# Shaping a nanobody against an acidic surface of a SiaC family protein

The target is a Bacteroidota protein containing a SiaC family regulatory phosphoprotein domain, and the sequence here may be just one domain of it. The site combines strands, loops and a stretch of helix, with many acidic side chains beside a few aromatic ones.

Target sequence: MNNLEISESITTPAISFNASTGRLFVNGKSIPENVFDFYTPILTWIDEYTSNPPPQTTLELKLEYFNTSSSKRIFDIMKRMEKIAVNELSKVTIIWYYEEDDEDIYFAGNDYKAIMNPKVDFRMVEIDG

Starting nanobody (VHH) sequence: EVQLVESGGGLVQPGGSLRLSCAASGFTLNRYAMHWVRQAPGKGLEWIGRINLEGNTKYAPSLKSLVTISRDNSKNTLYLQMNSLRAEDTATYYCVRKRKTGRGYYTYHWGQGTTVTVSS

Co-folded model of the target and the binder:
Amino acid sequence: MNNLEISESITTPAISFNASTGRLFVNGKSIPENVFDFYTPILTWIDEYTSNPPPQTTLELKLEYFNTSSSKRIFDIMKRMEKIAVNELSKVTIIWYYEEDDEDIYFAGNDYKAIMNPKVDFRMVEIDG
Amino acid sequence: EVQLVESGGGLVQPGGSLRLSCAASGFTLNRYAMHWVRQAPGKGLEWIGRINLEGNTKYAPSLKSLVTISRDNSKNTLYLQMNSLRAEDTATYYCVRKRKTGRGYYTYHWGQGTTVTVSS
């Protein structure tokens, strides 16, 4: 299957998903005018990826900001990662990046971590701003 | 409204110790990274250290062995313990809440400061 690459914009994050390595990277702001239009092709790609994933999957989430509608779509991506971890199809790591001075991103990451199955290695990683 | 009130400054002899307090109101202290900064007379601002949301501390390398930052969440109060004080530690000490906004820039809330004078 092909990789997924979407360039960052003012309102949408950069997407860099590599199917062969299992390295999945989301970076930037997520406040799209139409959350459905932006995330549907991403979730479609993820559904194909999870049908035959590589042995290891790393989802990196480096979000500067995201709105409520984006938070649901981000959760949908995480649930698909959880499914392949629970079914032992891939060893899944989720890395949530936060700045020490950004409590909104910090607590959002911990909220996701608290509801993830322990088979997902969910890591909170502090970064410099 | 967000307020930060430092206290505990004063005159102390070289080699002495002092604990500064920063009473926070208008927000829950342990939901934010909190910083200590000082300004010696005629000098610029010097970052001392911070305690992050998980309670982990980080200090300026030159001060690491001399200071300890802590907090008491039940009193919504931040502390700076200073030991082995030297004349060069004479400064006004501030607690600061630094916060990254959703627009990607930082806002700062400063206390009024408390003055420490180290003199024999």
């Amino acid at each position: 299957m092909n990789n997924l690459e979407i360039s960052e914009s003012i309102t949408t994050p950069a997407i860099s998903f590599n199917a062969s390595t299992g390295r999945l990277f989301v970076n930037g702001k997520s406040i799209p005018e139409n959350v459905f239009d932006f995330y549907t092709p991403i979730l479609t790609w993820i559904d194909e990826y999870t049908s035959n994933p590589p042995p290891q999957t790393t989802l990196e989430l480096k979000l500067e900001y995201f709105n409520t509608s984006s938070s649901k779509r981000i959760f949908d991506i995480m649930k698909r990662m959880e499914k392949i971890a629970v079914n032992e199809l891939s060893k899944v790591t989720i890395i949530w990046y936060y700045e020490e001075d950004d409590e909104d991103i910090y607590f959002a990451g911990n909220d996701y971590k608290a509801i993830m199955n322990p088979k997902v290695d969910f890591r909170m990683v502090e970064i410099d701003g | 409204e967000v307020q930060l009130v430092e206290s505990g400054g004063g005159l102390v002899q070289p080699g002495g110790s002092l604990r500064l307090s920063c009473a926070a109101s208008g927000f829950t202290l342990n939901r934010y990274a909190m910083h200590w900064v000082r300004q010696a007379p005629g000098k610029g601002l010097e970052w001392i250290g911070r305690i992050n949301l998980e309670g982990n501390t980080k200090y300026a390398p030159s001060l690491k062995s001399l200071v300890t930052i802590s907090r008491d969440n039940s009193k919504n109060t931040l502390y700076l313990q200073m030991n082995s004080l030297r004349a060069e530690d004479t400064a006004t000490y501030y607690c600061v809440r630094k916060r990254k906004t959703g627009r990607g820039y930082y806002t700062y809330h400063w206390g009024q400061g408390t003055t420490v004078t180290v003199s024999s």

The structures and binding effects are all computed, and only experiments could confirm them. Numbering is sequential along each chain, without an antibody scheme. Each trial modifies the parent, meaning the best design so far, and is compared with it.

## CDR1 and the target helix

Trial 1 makes the substitution Y32A, and according to the prediction the variant binds worse than the parent. In CDR1, the tyrosine lies against target E103, which alanine hardly reaches. Binder R97 picks up a salt bridge to E103, while binder L53 loses its packing against target E100. The new charge pair apparently does not repay the lost packing, and Y32 stays.

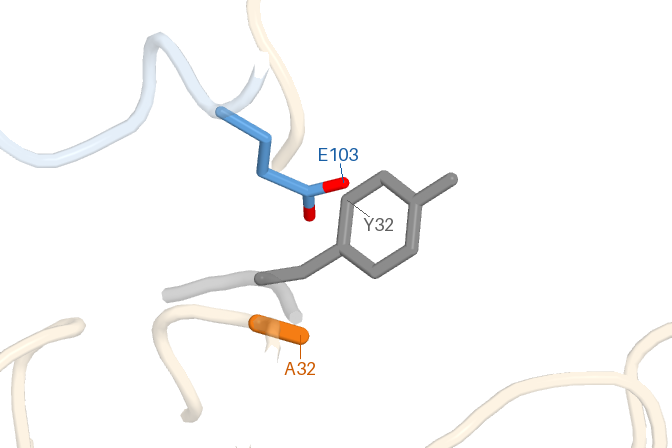
Y32A beside target E103, with the old side chain in gray, the new one in orange and target residues in blue. Each close-up shows one of several predicted models, with close polar atoms joined by dashes; a bond that most other predictions lack is treated as absent in the text.

Trial 2 introduces R31I, Y32A, K98R and Y105Q, and the nanobody becomes a much weaker predicted binder. In the parent, R31 rests on target F107, Y32 covers target E103, and K98 pairs with target D101; Y105 has no consistent partner. The variant cannot be placed reliably, so its contacts offer no explanation. Y32A probably contributes, given its effect alone.

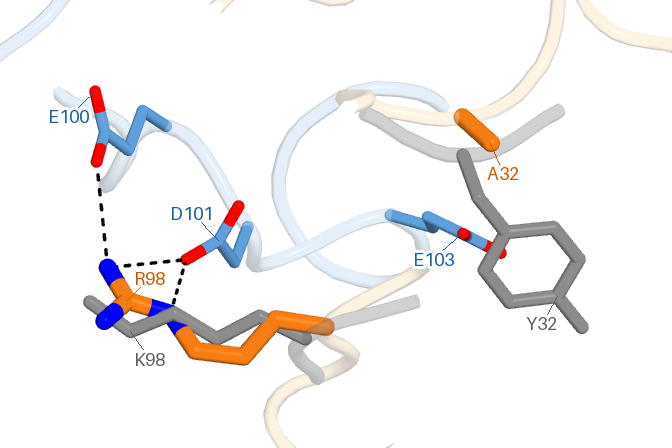
K98R and Y32A with target E100, D101 and E103.

## Where CDR2 and CDR3 meet target E103

Trial 3 is L53N, best thought of as a large downgrade to predicted binding. This CDR2 leucine nestles among target E100, E103, Y106 and F107. Asparagine is similar in size but polar, and the variant has no dependable pose. The likely lesson is that the aromatic rings and the glutamates' methylene groups prefer a nonpolar neighbour.

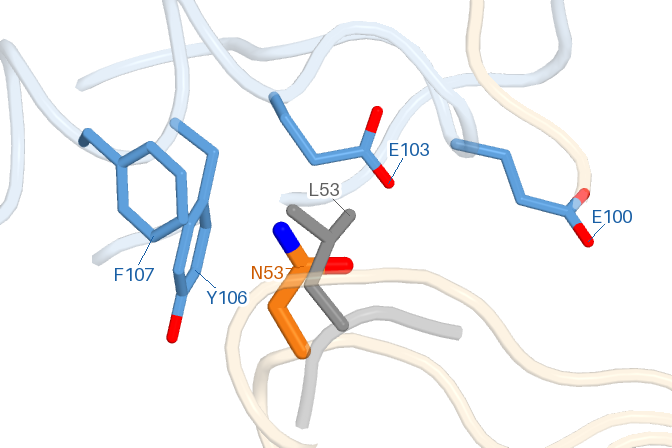
L53N among target E100, E103, Y106 and F107.

Trial 4 tests R99Y, which is predicted to bind far worse than the parent. The CDR3 arginine lies along target E103 and forms salt bridges with it and target D104. Tyrosine offers bulk without positive charge, and no convincing complex emerges. I suspect the missing charge matters at this acidic end of the helix.

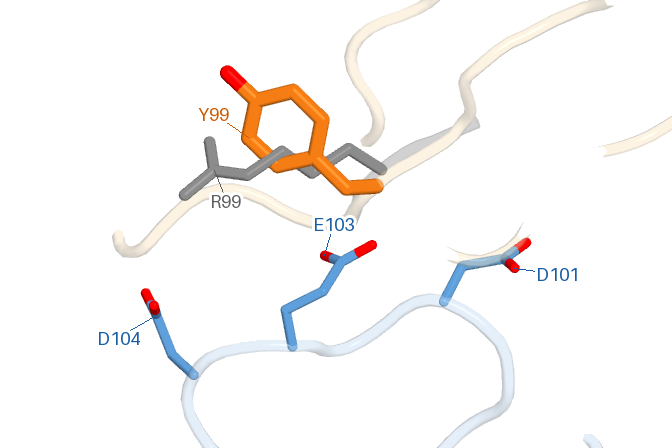
R99Y with target D101, E103 and D104.

In trial 5, once L53Y is introduced, the modelled binder is neither clearly tighter nor weaker. Tyrosine keeps the leucine's partners, reaches target Y98, and hydrogen bonds to the backbone of target E100, D102 and E103. A ring evidently fits, but the cost of stripping water from its hydroxyl may cancel the added contacts. The parent keeps leucine.

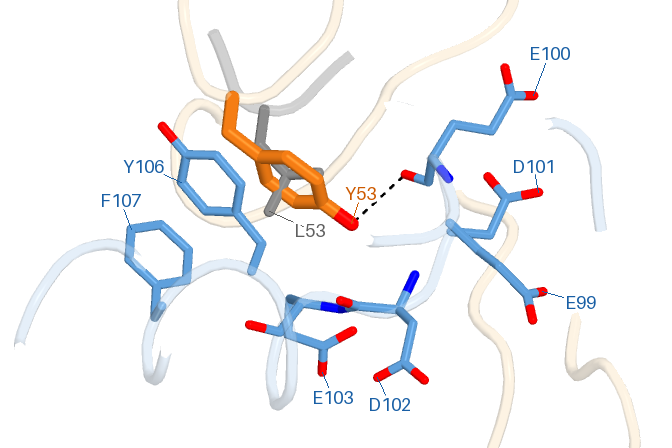
L53Y with target E99 through E103, Y106 and F107.

Think of trial 6, L53P, as a severe downgrade to computed binding. The leucine's packing against target E100, E103, Y106 and F107 gives way to an uncertain pose. Proline has little reach and restricts the backbone, so it could both leave that surface uncovered and distort CDR2.

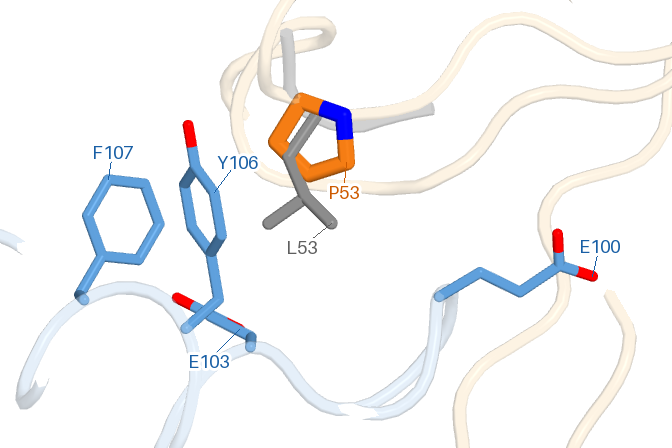
L53P with target E100, E103, Y106 and F107.

Trial 7 combines L53F, K98R, Y105E and T107E, and the prediction has it binding better than the parent. Phenylalanine retains the leucine's partners and adds target Y98 and D102, with no hydroxyl to bury. In CDR3, R98 keeps the lysine's salt bridge to target D101 and also engages target E100, as a broad guanidinium group can. Binder positions 105 and 107 have no lasting contact before or after, and binder R99 stops packing against target E103.

F53 and R98 are the plausible contributors, although neither is tested alone. All four substitutions pass into the new parent.

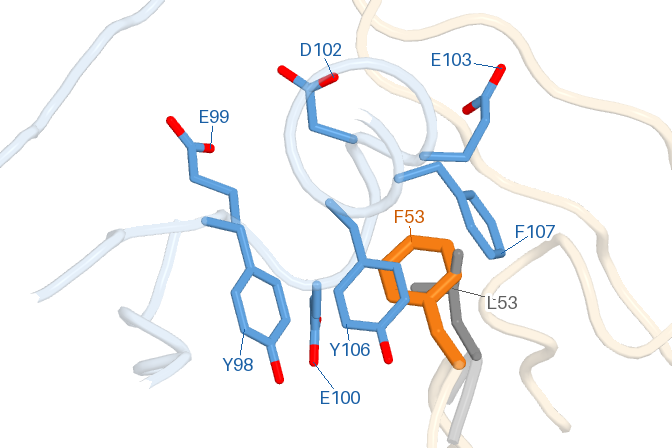
L53F with target Y98, E99, E100, D102, E103, Y106 and F107.

## Binder position 33 and the acidic loop

With A33G in place, trial 8 yields a tighter predicted binder. The CDR1 alanine only grazes target E100 and D101, and glycine just brushes D101. Nearby, binder R99 regains its packing against target E103 as binder Y32 gives it up, and binder R50 and F53 stop packing against target E100. These exchanges do not obviously explain the gain. Removing the methyl group may give the target loop room, or let CDR1 relax. G33 is carried forward.

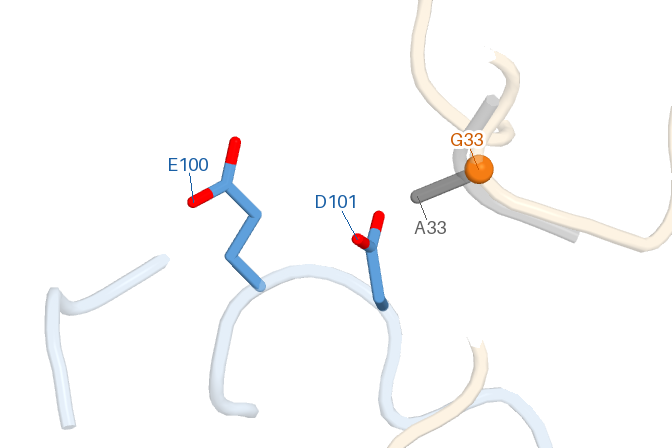
A33G beside target E100 and D101.

Trial 9, with R31K, G33L, F53K and R99S, amounts to a large downgrade in expected binding. The set shortens the side chain on target F107, adds bulk beside target D101, exchanges the broadly packed ring for a flexible cation, and removes the arginine paired with target E103 and D104. Any of these could hurt, and the variant has no trustworthy pose to help separate them.

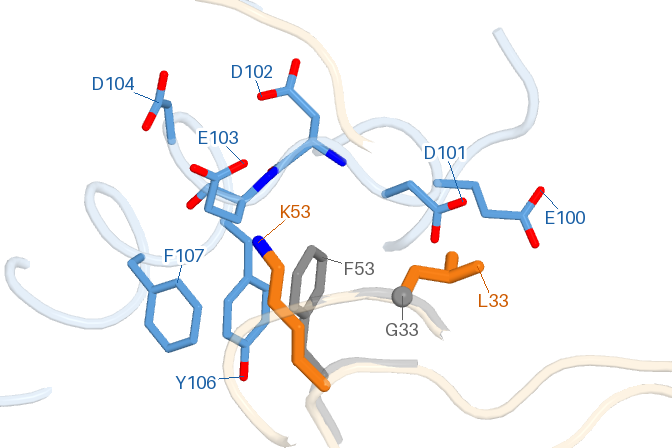
F53K and G33L, laid onto the parent's pose, with target E100 through D104, Y106 and F107.

## The arginines of CDR2 and CDR3

Trial 10 makes R50T, R98T and R99K, and by the prediction it binds far worse than the parent. R50 bridges to target E100 and E126, whereas T50 holds no regular contact. R98 bridges to target E100 and D101, whereas T98 merely skims target E103. K99 still pairs with target D104 but lets go of E103.

The nanobody also shifts. Its H35 loses a hydrogen bond to target D101, its N52 switches from target E126 to the E100 backbone, and its E54 switches from target Y106 to Y98. I infer that the arginines together help hold the binder in register on the acidic surface.

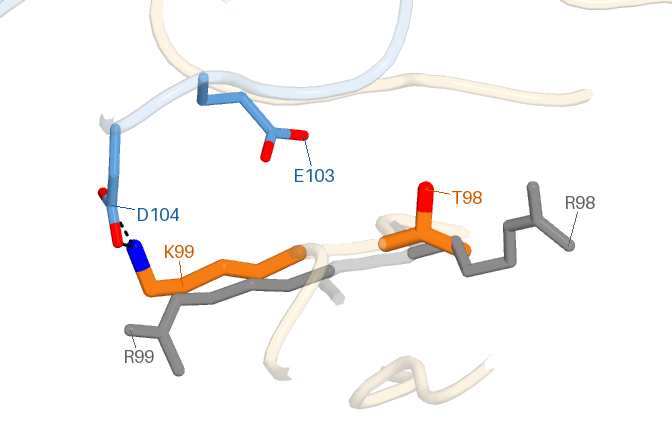
R99K and R98T with target E103 and D104, the parent laid onto the new pose.

Once R97Y is introduced in trial 11, the nanobody becomes a weaker binder in the model. Neither side chain at this CDR3 position touches the target consistently, so the effect looks indirect. Binder R98 loses its salt bridge to target E100, binder E54 its hydrogen bond to target Y106, and binder R99 its packing against target E103. New contacts from binder Y32, K100 and Y106, to target E103, D102 and E99 respectively, seem not to compensate.

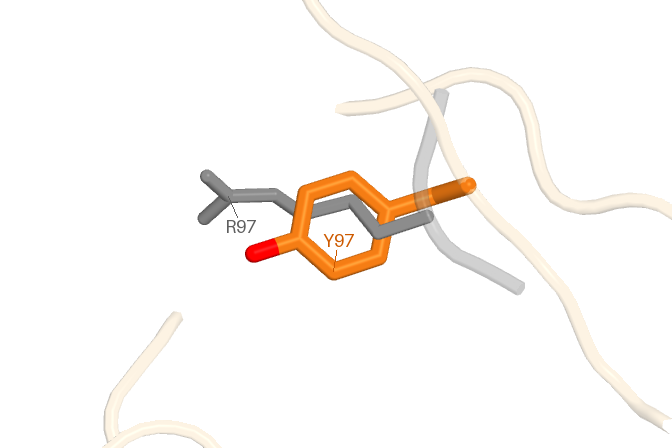
R97Y, with no target residue near enough to draw.

Consider trial 12, with N30R, R98A and R99Q, a downgrade to predicted binding. Binder position 30 scarcely meets target F107 with either side chain. A98 touches target D101, and Q99 lies against target E103 and hydrogen bonds to it, but the salt bridges from both positions are gone. Neutral contacts appear to be an incomplete replacement, even with an arginine added elsewhere.

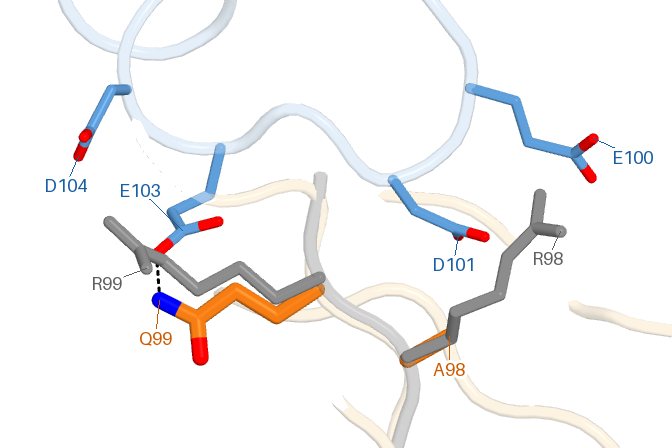
R99Q and R98A with target E100, D101, E103 and D104.

## The aromatic patch and the interface rim

Trial 13 brings together R31M, G33R and F53Y, and the variant is computed to bind much worse than the parent. It changes the residues facing target F107, target D101 and the wider aromatic patch, and no reliable pose results. Because tyrosine at binder position 53 is tolerated in trial 5, I suspect crowding by R33, despite its complementary charge. That earlier parent differs, however, and R31M may also contribute.

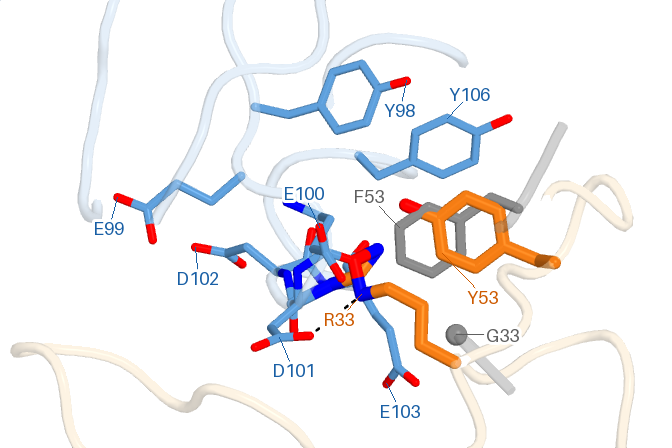
F53Y and G33R with target Y98 through E103 and Y106.

In trial 14, N56I, R97Y and T101I make the nanobody a tighter predicted binder. None of these positions, 56 in CDR2 and the others in CDR3, contacts the target persistently before or after. Elsewhere, binder Y32 returns to target E103, binder R103 forms a salt bridge with target E64, and binder E54 moves its hydrogen bond from target Y106 to Y98. Binder R99 releases target D104.

The more hydrophobic side chains may alter how the loops sit. Since R97Y alone is unfavourable, the isoleucines, singly or together, seem to offset or change its effect. All three substitutions join the parent.

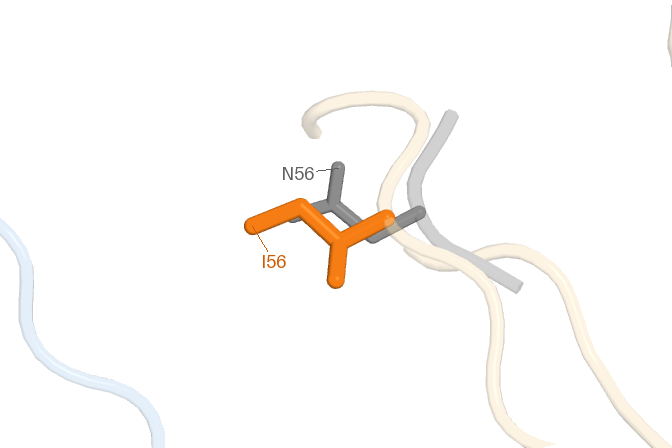
N56I, with no target residue close enough to show.

Think of trial 15, with L29I, N30S, G33S and T57L, as a steep downgrade to modelled binding. Binder positions 29 and 57 still lack stable contacts, position 30 still grazes target F107, and S33 loses the glycine's light touch on target D101. Hydrogen bonds from binder H35 to target D101 and from binder N52 to target E126 disappear. Binder K58 trades target D128 for E100, and binder E54 comes close to the like charge of target E126. A disturbed polar network could explain the result, though no single substitution can be blamed.

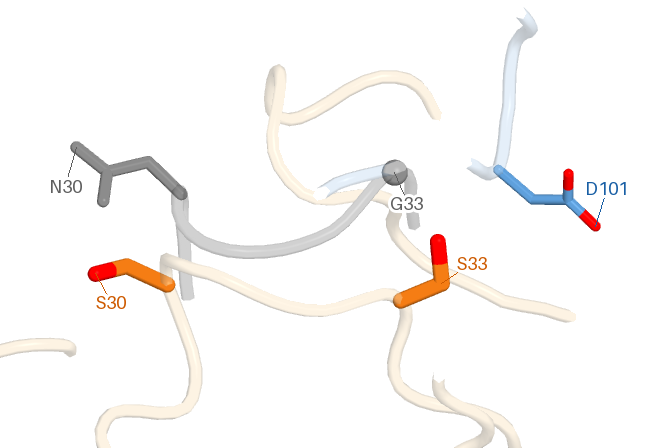
N30S and G33S with target D101.

Trial 16 makes R31L, F53P, E54D and R98K, and the prediction is for far worse binding than the parent's. The set alters the residue on target F107, removes the central ring, shortens the acid reaching target Y98, and replaces the arginine paired with target E100 and D101. The new pose is too uncertain to read. Proline is the leading suspect, given trial 6.

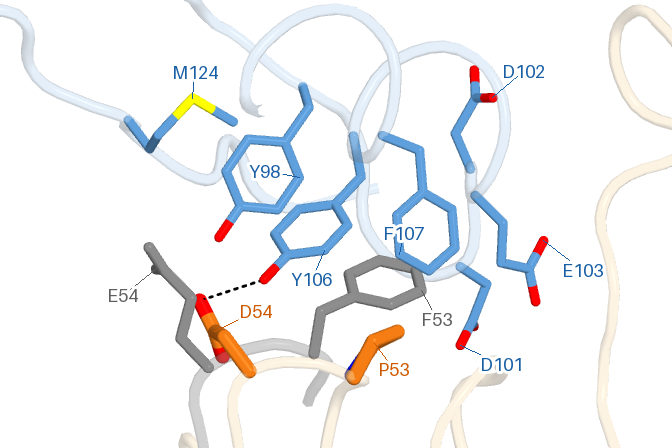
F53P and E54D with target Y98, D101, D102, E103, Y106, F107 and M124.

## The whole interface

The best design comes from trial 14 and carries A33G, L53F, N56I, R97Y, K98R, T101I, Y105E and T107E. It is predicted to bind far better than the starting nanobody, with moderate confidence in the modelled interface.

Final sequence: EVQLVESGGGLVQPGGSLRLSCAASGFTLNRYGMHWVRQAPGKGLEWIGRINFEGITKYAPSLKSLVTISRDNSKNTLYLQMNSLRAEDTATYYCVYRRKIGRGEYEYHWGQGTTVTVSS

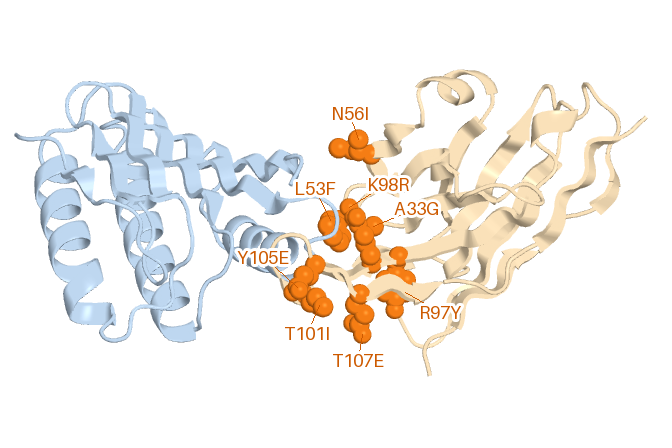
The final complex, with the target in pale blue, the binder in pale orange and side chains that differ from the start as orange spheres.

The predictions favor a hydrophobic anchor surrounded by well-placed positive charges. Binder position 53 wants a sizeable, largely nonpolar side chain, with phenylalanine covering target Y98, Y106 and F107 in the best design. Binder R50, R98 and R99 meet the acids, pairing between them with target E100, D101, E103 and E126, while binder K58, K100 and R103 add further salt bridges. Binder R31 and Y32 supply packing, binder H35, N52 and E54 supply hydrogen bonds, and position 33 does best as glycine.

The predictions disfavor asparagine or proline at binder position 53, alanine at 32, tyrosine at 99, and combinations that strip the contacting arginines or enlarge position 33. Loop residues with no direct contact also deserve attention, and are best judged in combination.